# Fitting a nanobody to a DUF3622 protein

The surface covered here is one side of a helix, where glutamates and lysine mingle with alanines and larger hydrophobic residues, plus the edge of a neighbouring strand. It belongs to a DUF3622 domain-containing protein from Gammaproteobacteria, and the binder is a 125-residue nanobody.

Target sequence: MATSKKYNFKIKQDGATWSTKITRRVSSQRTVISKKQDGFASEAEAQAWGEKEIALFLENLSARNKRRSKPRTEN

Starting nanobody: QVQLVESGGGLVQTGGSLRLSCAASGRTSSVYLMGWFRQAPGKEREFVSSIFLLFGTTFYANSVKGRFTISRDNAKNTVYLQMNSLKAEDTAVYYCAALDLSSPPAVGSMSYAYWGQGTQVTVSS

Nothing here is measured: the structures are predictions, and each change in binding reflects how a model rates the variant's interface.

Each variant is compared with the parent sequence, the best design up to that point. The starting parent has no reliably predicted position on the target. All mutations are in the nanobody's binding loops, CDR1 to CDR3, and numbering is sequential along each chain, without an antibody numbering scheme.

## 1. What happens with aspartate in place of Ser30 and isoleucine in place of Tyr32?

Result: The variant is predicted to bind worse. CDR1 gains a negative charge and loses an aromatic ring, but neither design docks convincingly, so contacts cannot explain the drop.

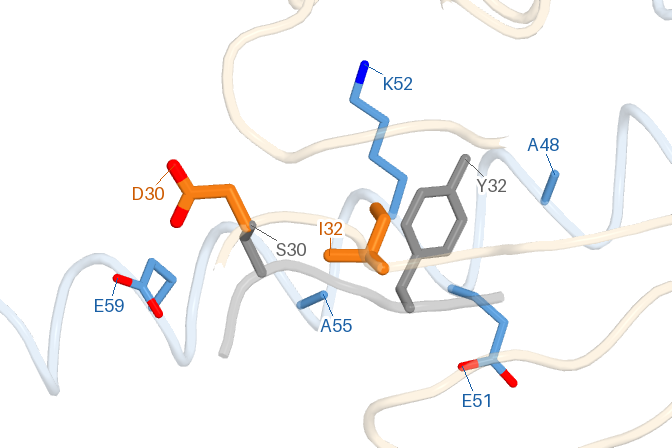
Asp30 and Ile32 with target Glu51, Lys52 and Glu59, showing old side chains in gray, new ones in orange and target residues in blue. The close-ups each come from a single predicted structure, whose polar contacts are dashed; the discussion ignores those that don't recur across predictions.

## 2. What about alanine in place of Ser30 and glycine in place of Val107?

Result: Computed binding is about unchanged. Trimming these CDR1 and CDR3 side chains leaves the nanobody's placement uncertain, and the parent stays.

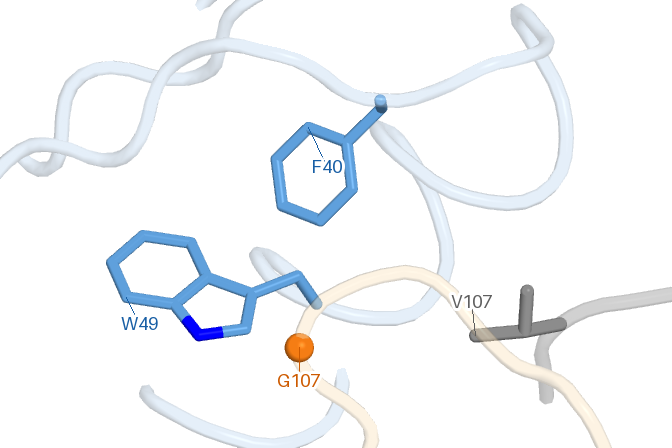
Gly107 with target Phe40 and Trp49, the old binder overlaid.

## 3. How does proline in place of Leu54 fare with tryptophan in place of Val107?

Result: It underperforms in silico. Proline restricts the CDR2 backbone and tryptophan adds bulk to CDR3, but there is no dependable complex to show which matters.

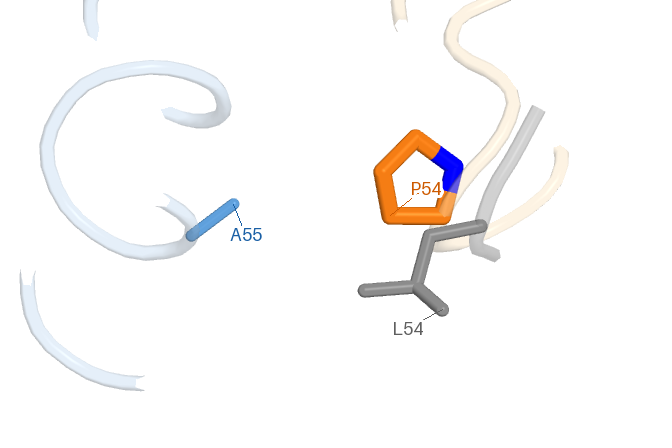
Pro54 with target Ala55, the old binder overlaid.

## 4. What follows from proline in place of Tyr32 and tryptophan in place of Phe52?

Result: Predicted affinity decreases. CDR1 loses a ring while CDR2 gets a larger one. The docking remains unresolved, and so does the cause.

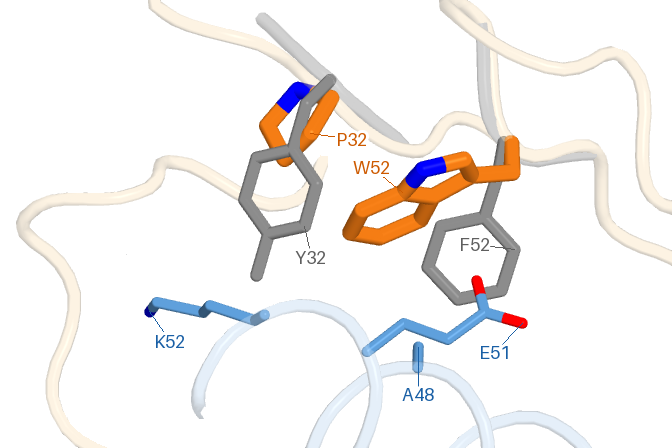
Pro32 and Trp52 with target Ala48, Glu51 and Lys52, the old binder overlaid.

## 5. What do arginine in place of Ser30 and tyrosine in place of Phe55 do?

Result: The variant is predicted to bind better and becomes the parent sequence.

The nanobody now settles into a definite position. Arg30 forms a salt bridge with target Glu59, pairing opposite charges. Tyr55 rests against target Phe9, Glu51 and Ile54, where strand meets helix, and a ring with a polar tip plausibly suits that mixed surface. The mutations arrive together, so neither can take sole credit.

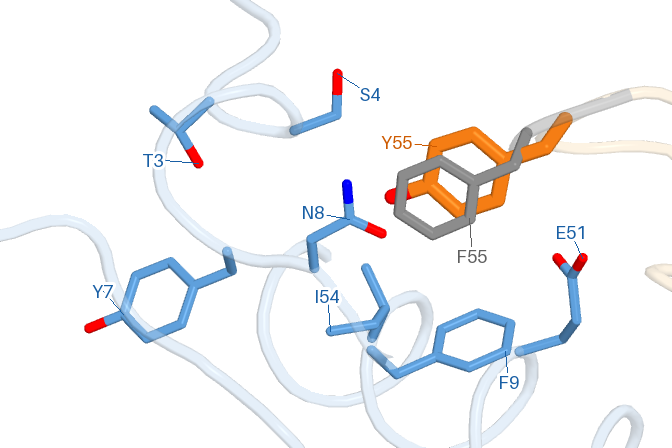
Tyrosine in place of Phe55, with target Tyr7, Phe9, Glu51 and Ile54.

## 6. What happens with asparagine in place of Tyr32 and lysine in place of Tyr55?

Result: Computed binding goes down sharply. In the parent, Tyr32 lies against target Glu51 and Lys52, while Tyr55 reaches across to the strand. Asparagine and lysine lack those broad, flat faces, which may be why the model can no longer place the nanobody.

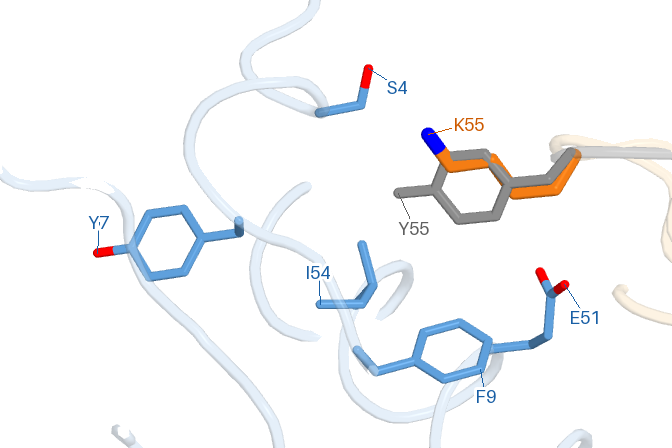
Lys55 overlaid on the parent complex, with target Phe9, Glu51 and Ile54.

## 7. How about methionine in place of Tyr32 and lysine in place of Leu101?

Result: A large predicted loss. Leu101, in CDR3, sits against target Lys52, Ala55 and Leu56. A lysine there would bring charge to a largely nonpolar patch beside another positive residue. Tyr32's ring goes too, and the docking becomes unreliable.

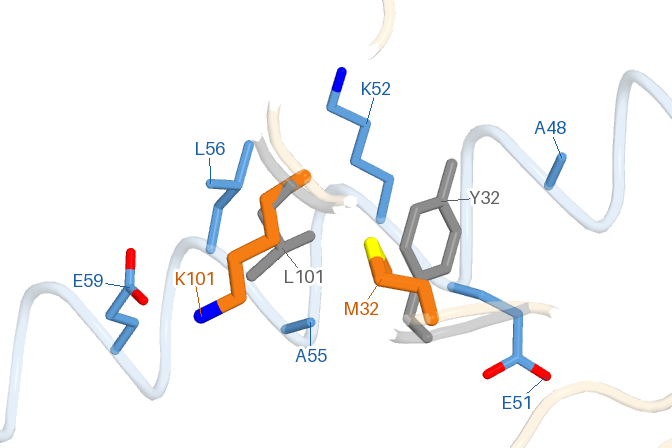
Met32 and Lys101 overlaid on the parent complex, with target Glu51, Lys52, Ala55 and Leu56.

## 8. What comes of asparagine in place of Arg30 and tyrosine in place of Val107?

Result: The variant underperforms in silico, and its position is uncertain. Neutral asparagine cannot reproduce Arg30's salt bridge to target Glu59. Val107 only grazes target Phe40 and Glu45, so the effect of enlarging it is harder to read.

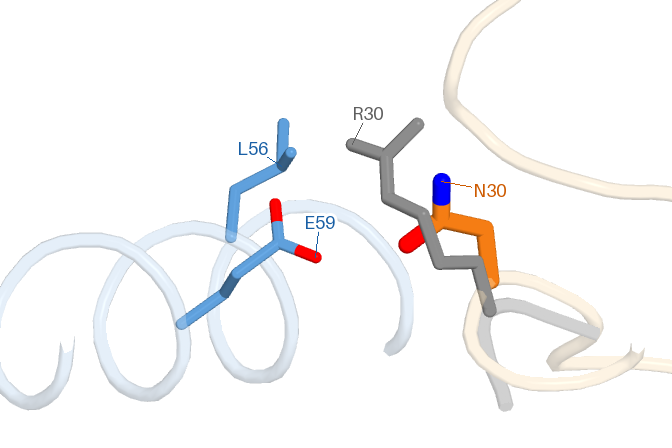
Asn30 overlaid on the parent complex, with target Leu56 and Glu59.

## 9. What about aspartate in place of Phe59 and proline in place of Leu101?

Result: Predicted affinity decreases steeply. The nanobody's Phe59 covers target Glu43, Ala44 and Gln47 at the start of the helix, where aspartate would put a negative charge near a glutamate. Proline removes Leu101's hydrophobic reach and may bend CDR3. Either could explain why no clear binding mode survives.

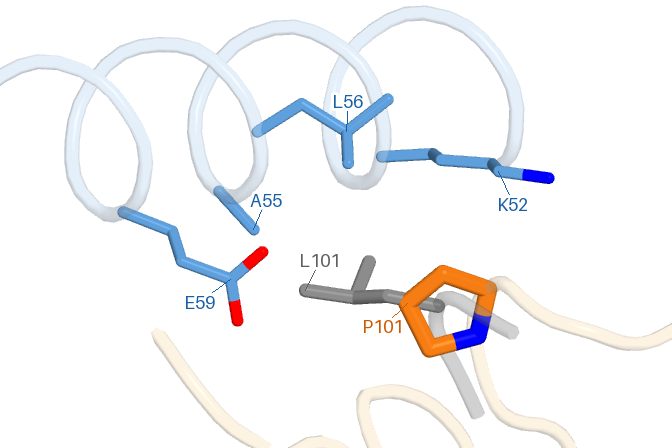
Pro101 overlaid on the parent complex, with target Lys52, Ala55 and Leu56.

## 10. How does serine in place of Arg30 fare with threonine in place of Val107?

Result: It is predicted to bind worse, with no trustworthy placement. Threonine is about valine's size and alters only a marginal contact, so losing the salt bridge to target Glu59 seems the likelier cause. Tyr55 is still present, and does not hold the arrangement in this background.

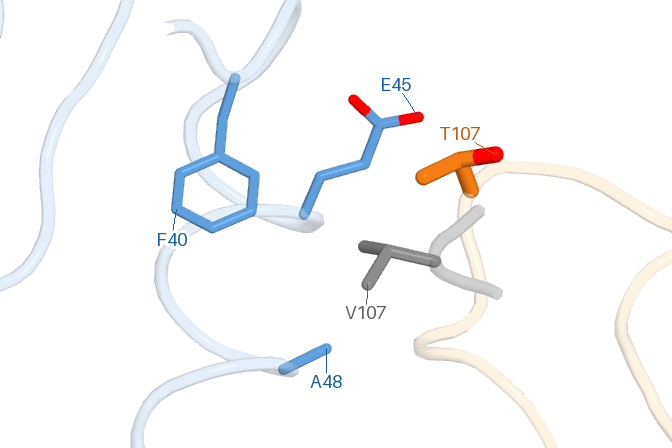
Thr107 overlaid on the parent complex, with target Phe40, Glu45 and Ala48.

## 11. What do glutamine in place of Phe52 and arginine in place of Val107 do?

Result: Computed binding goes down a long way. Phe52 lies over target Gln47, Ala48 and Glu51, where the small alanine leaves room for a ring. Flexible, polar glutamine probably fills that space poorly. Arg107 might seem a partner for target Glu45, but the complex is too uncertain to show any pairing.

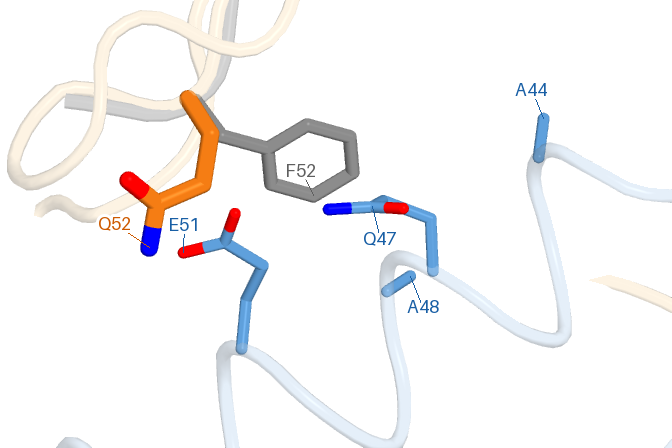
Gln52 overlaid on the parent complex, with target Gln47, Ala48 and Glu51.

## 12. What happens with alanine in place of Tyr32 and tyrosine in place of Leu54?

Result: The variant underperforms badly in silico and loses its defined position. Alanine is too short to replace Tyr32 against target Glu51 and Lys52. The nanobody's Leu54, which touches target Ile54, grows at the same time, and that effect cannot be separated out here.

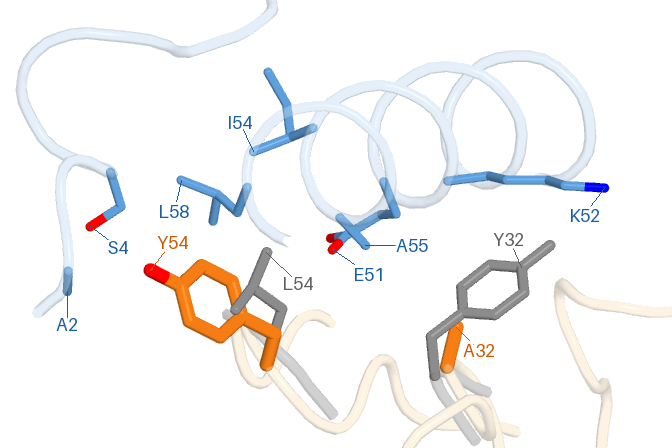
Ala32 and Tyr54 overlaid on the parent complex, with target Glu51, Lys52, Ile54 and Leu58.

## 13. How about glutamate in place of Phe52 and threonine in place of Leu54?

Result: A predicted loss. Glutamate would set a negative charge beside target Glu51, and threonine offers target Ile54 less nonpolar surface than leucine does. Both are plausible costs, though the model gives no firm arrangement in which to check them.

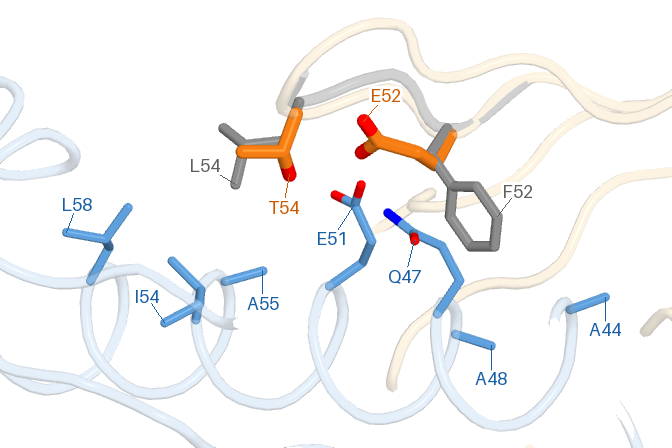
Glu52 and Thr54 overlaid on the parent complex, with target Gln47, Glu51 and Ile54.

## 14. What follows from valine in place of Tyr55 and tyrosine in place of Thr57?

Result: The variant is predicted to bind much worse. Valine probably cannot span target Phe9 and Ile54 as Tyr55 does. Thr57 nestles against target Gln47 and hydrogen-bonds to it, a close fit that a large ring may disrupt. The docking is no longer dependable.

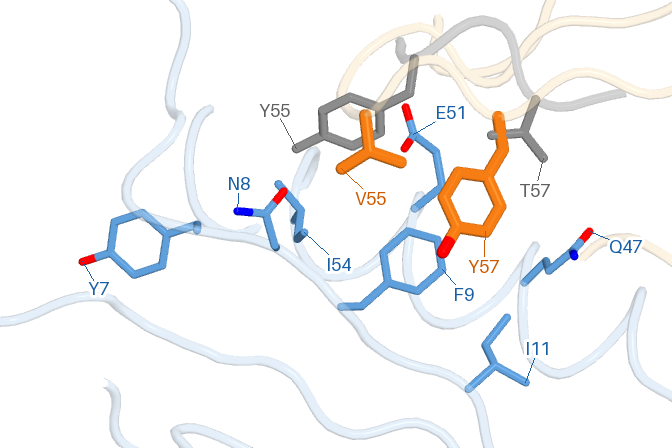
Val55 and Tyr57 with target Phe9, Gln47, Glu51 and Ile54.

## 15. What comes of glycine in place of Ala106 and proline in place of Ser109?

Result: Predicted affinity increases, and both mutations are carried forward.

Neither CDR3 position makes lasting contact with the target, before or after, but neighbouring Val107 now touches target Ala44. Glycine permits unusual backbone angles and proline restricts them, so the pair may reshape the loop. The contacts offer only that indirect clue.

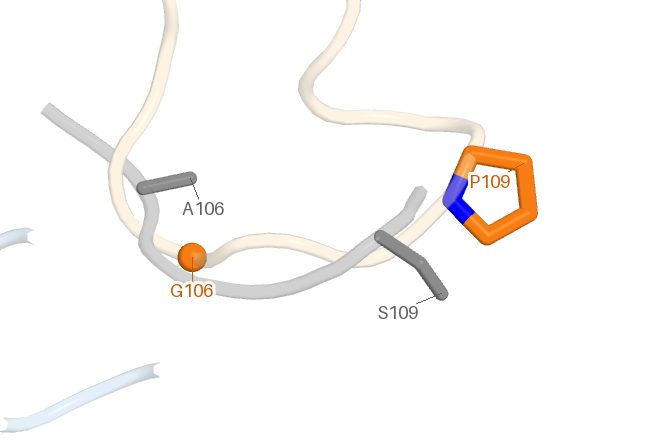
Gly106 and Pro109, with no target residue near enough to draw.

## 16. What do glycine in place of Leu33 and tyrosine in place of Leu54 do?

Result: The variant outperforms its parent in silico by a wide margin and replaces it.

In the parent, Leu54 touches target Met1, Thr3 and Ile54. Tyr54 keeps the Ile54 contact, lies against target Lys5 and Tyr7, and hydrogen-bonds to that tyrosine's backbone. Its own backbone bonds to target Glu51.

Next door, Tyr55 gives up packing against target Thr3 and Glu51 and picks up target Lys5. It also hydrogen-bonds to the backbone of target Phe9, and through its own backbone to Glu51. The two tyrosines seem to tie the strand and helix to CDR2.

Position 33 has no persistent target contact either way, though glycine could give nearby loops room. Tyr54 also appears in variant 12, so its value may depend on context, such as keeping Tyr32 or having Gly33.

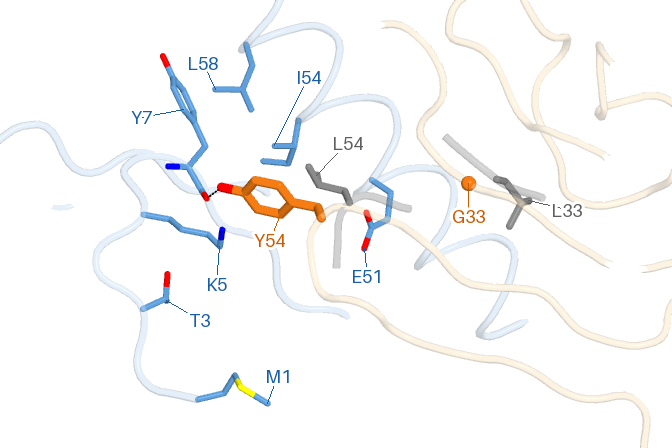
Gly33 and Tyr54 with target Lys5, Tyr7, Glu51 and Ile54.

## 17. How does leucine in place of Phe52 fare with serine in place of Tyr54?

Result: A large predicted loss. Serine keeps a hydroxyl but lacks the length to carry it to target Tyr7, and leucine offers no flat face to the patch around target Ala48. With both rings gone, the model cannot settle on a placement.

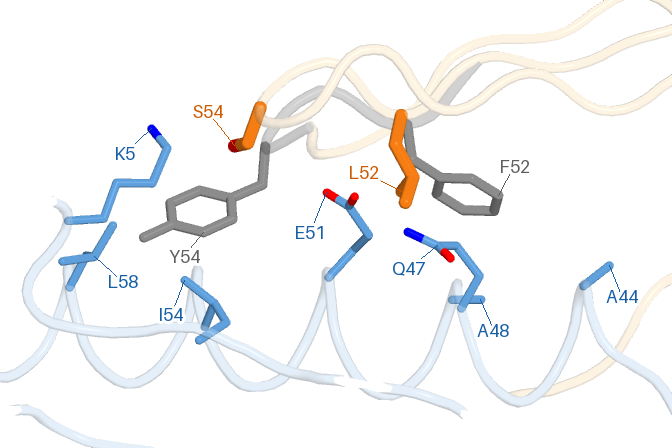
Leu52 and Ser54 overlaid on the parent complex, with target Lys5, Ala48, Glu51 and Ile54.

## 18. What about valine in place of Phe52 and serine in place of Thr57?

Result: Computed binding goes down markedly. The nanobody still docks, but Val52 touches only target Glu51, giving up Gln47 and Ala48. Ser57 hydrogen-bonds to target Glu51 instead of Gln47. Tyr54 also loses its packing against target Tyr7 and its backbone bond to Glu51. New contacts with target Ala55 and Leu58 apparently do not compensate.

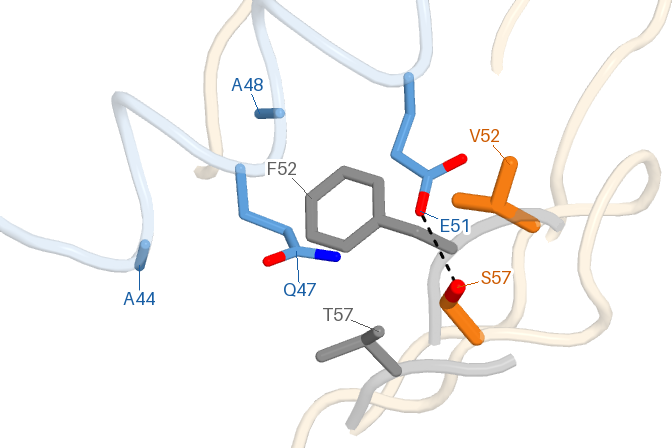
Val52 and Ser57 with target Gln47, Ala48 and Glu51.

## 19. What happens with phenylalanine in place of Tyr54 and leucine in place of Phe59?

Result: Predicted affinity decreases greatly, and the nanobody shifts. Lacking a hydroxyl, Phe54 leaves the strand for target Ala55 and Leu58, and Tyr54's hydrogen bonds are gone. Leu59 keeps target Ala44 and Gln47 but loses Glu43. The hydroxyl may help hold CDR2 in register, although the smaller residue at 59 could also drive the shift.

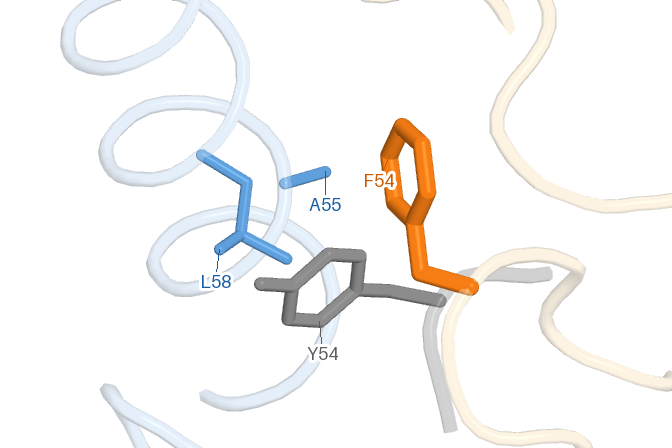
Phe54 with target Ala55 and Leu58, the old binder overlaid.

## What this target wants from a binder

The best design is variant 16, predicted to bind far better than the start and with a confidently modelled interface. It carries Arg30, Gly33, Tyr54, Tyr55, Gly106 and Pro109.

Final nanobody: QVQLVESGGGLVQTGGSLRLSCAASGRTSRVYGMGWFRQAPGKEREFVSSIFLYYGTTFYANSVKGRFTISRDNAKNTVYLQMNSLKAEDTAVYYCAALDLSSPPGVGPMSYAYWGQGTQVTVSS

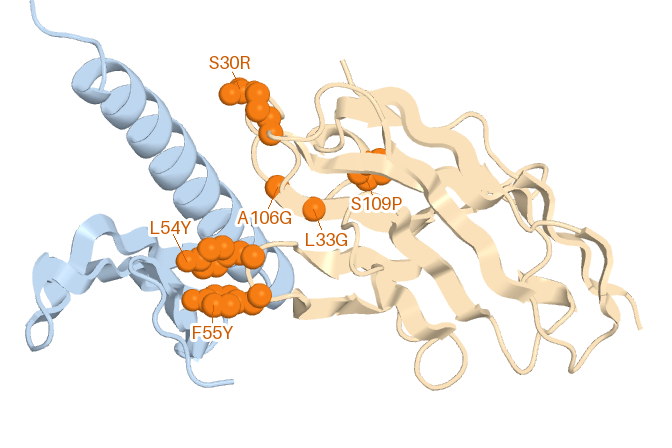
The final complex, with the target pale blue, the nanobody pale orange and side chains that differ from the start as orange spheres.

Because mutations come in pairs, the needs of single positions are inferences. The predictions favor aromatic rings along the helix: Tyr32 against target Glu51 and Lys52, Phe52 over target Ala48, and Phe59 by target Ala44. At the strand they favor tyrosines at 54 and 55, whose hydroxyls can reach the target's backbone.

Around this core, they favor positive Arg30 opposite target Glu59, compact, polar Thr57 at target Gln47, and hydrophobic Leu101 against target Ala55 and Leu56. The backbones of Leu101 and Ser103 hydrogen-bond to target Lys52, and Val107 meets target Ala44 and Glu45. Gly33, Gly106 and Pro109 may help by shaping the loops.

The predictions argue against shrinking the aromatic side chains, removing Arg30's charge, placing acids near the helix's glutamates, or putting lysine or proline at 101. Bulkier or more polar residues at 107 appear only in variants with predicted losses.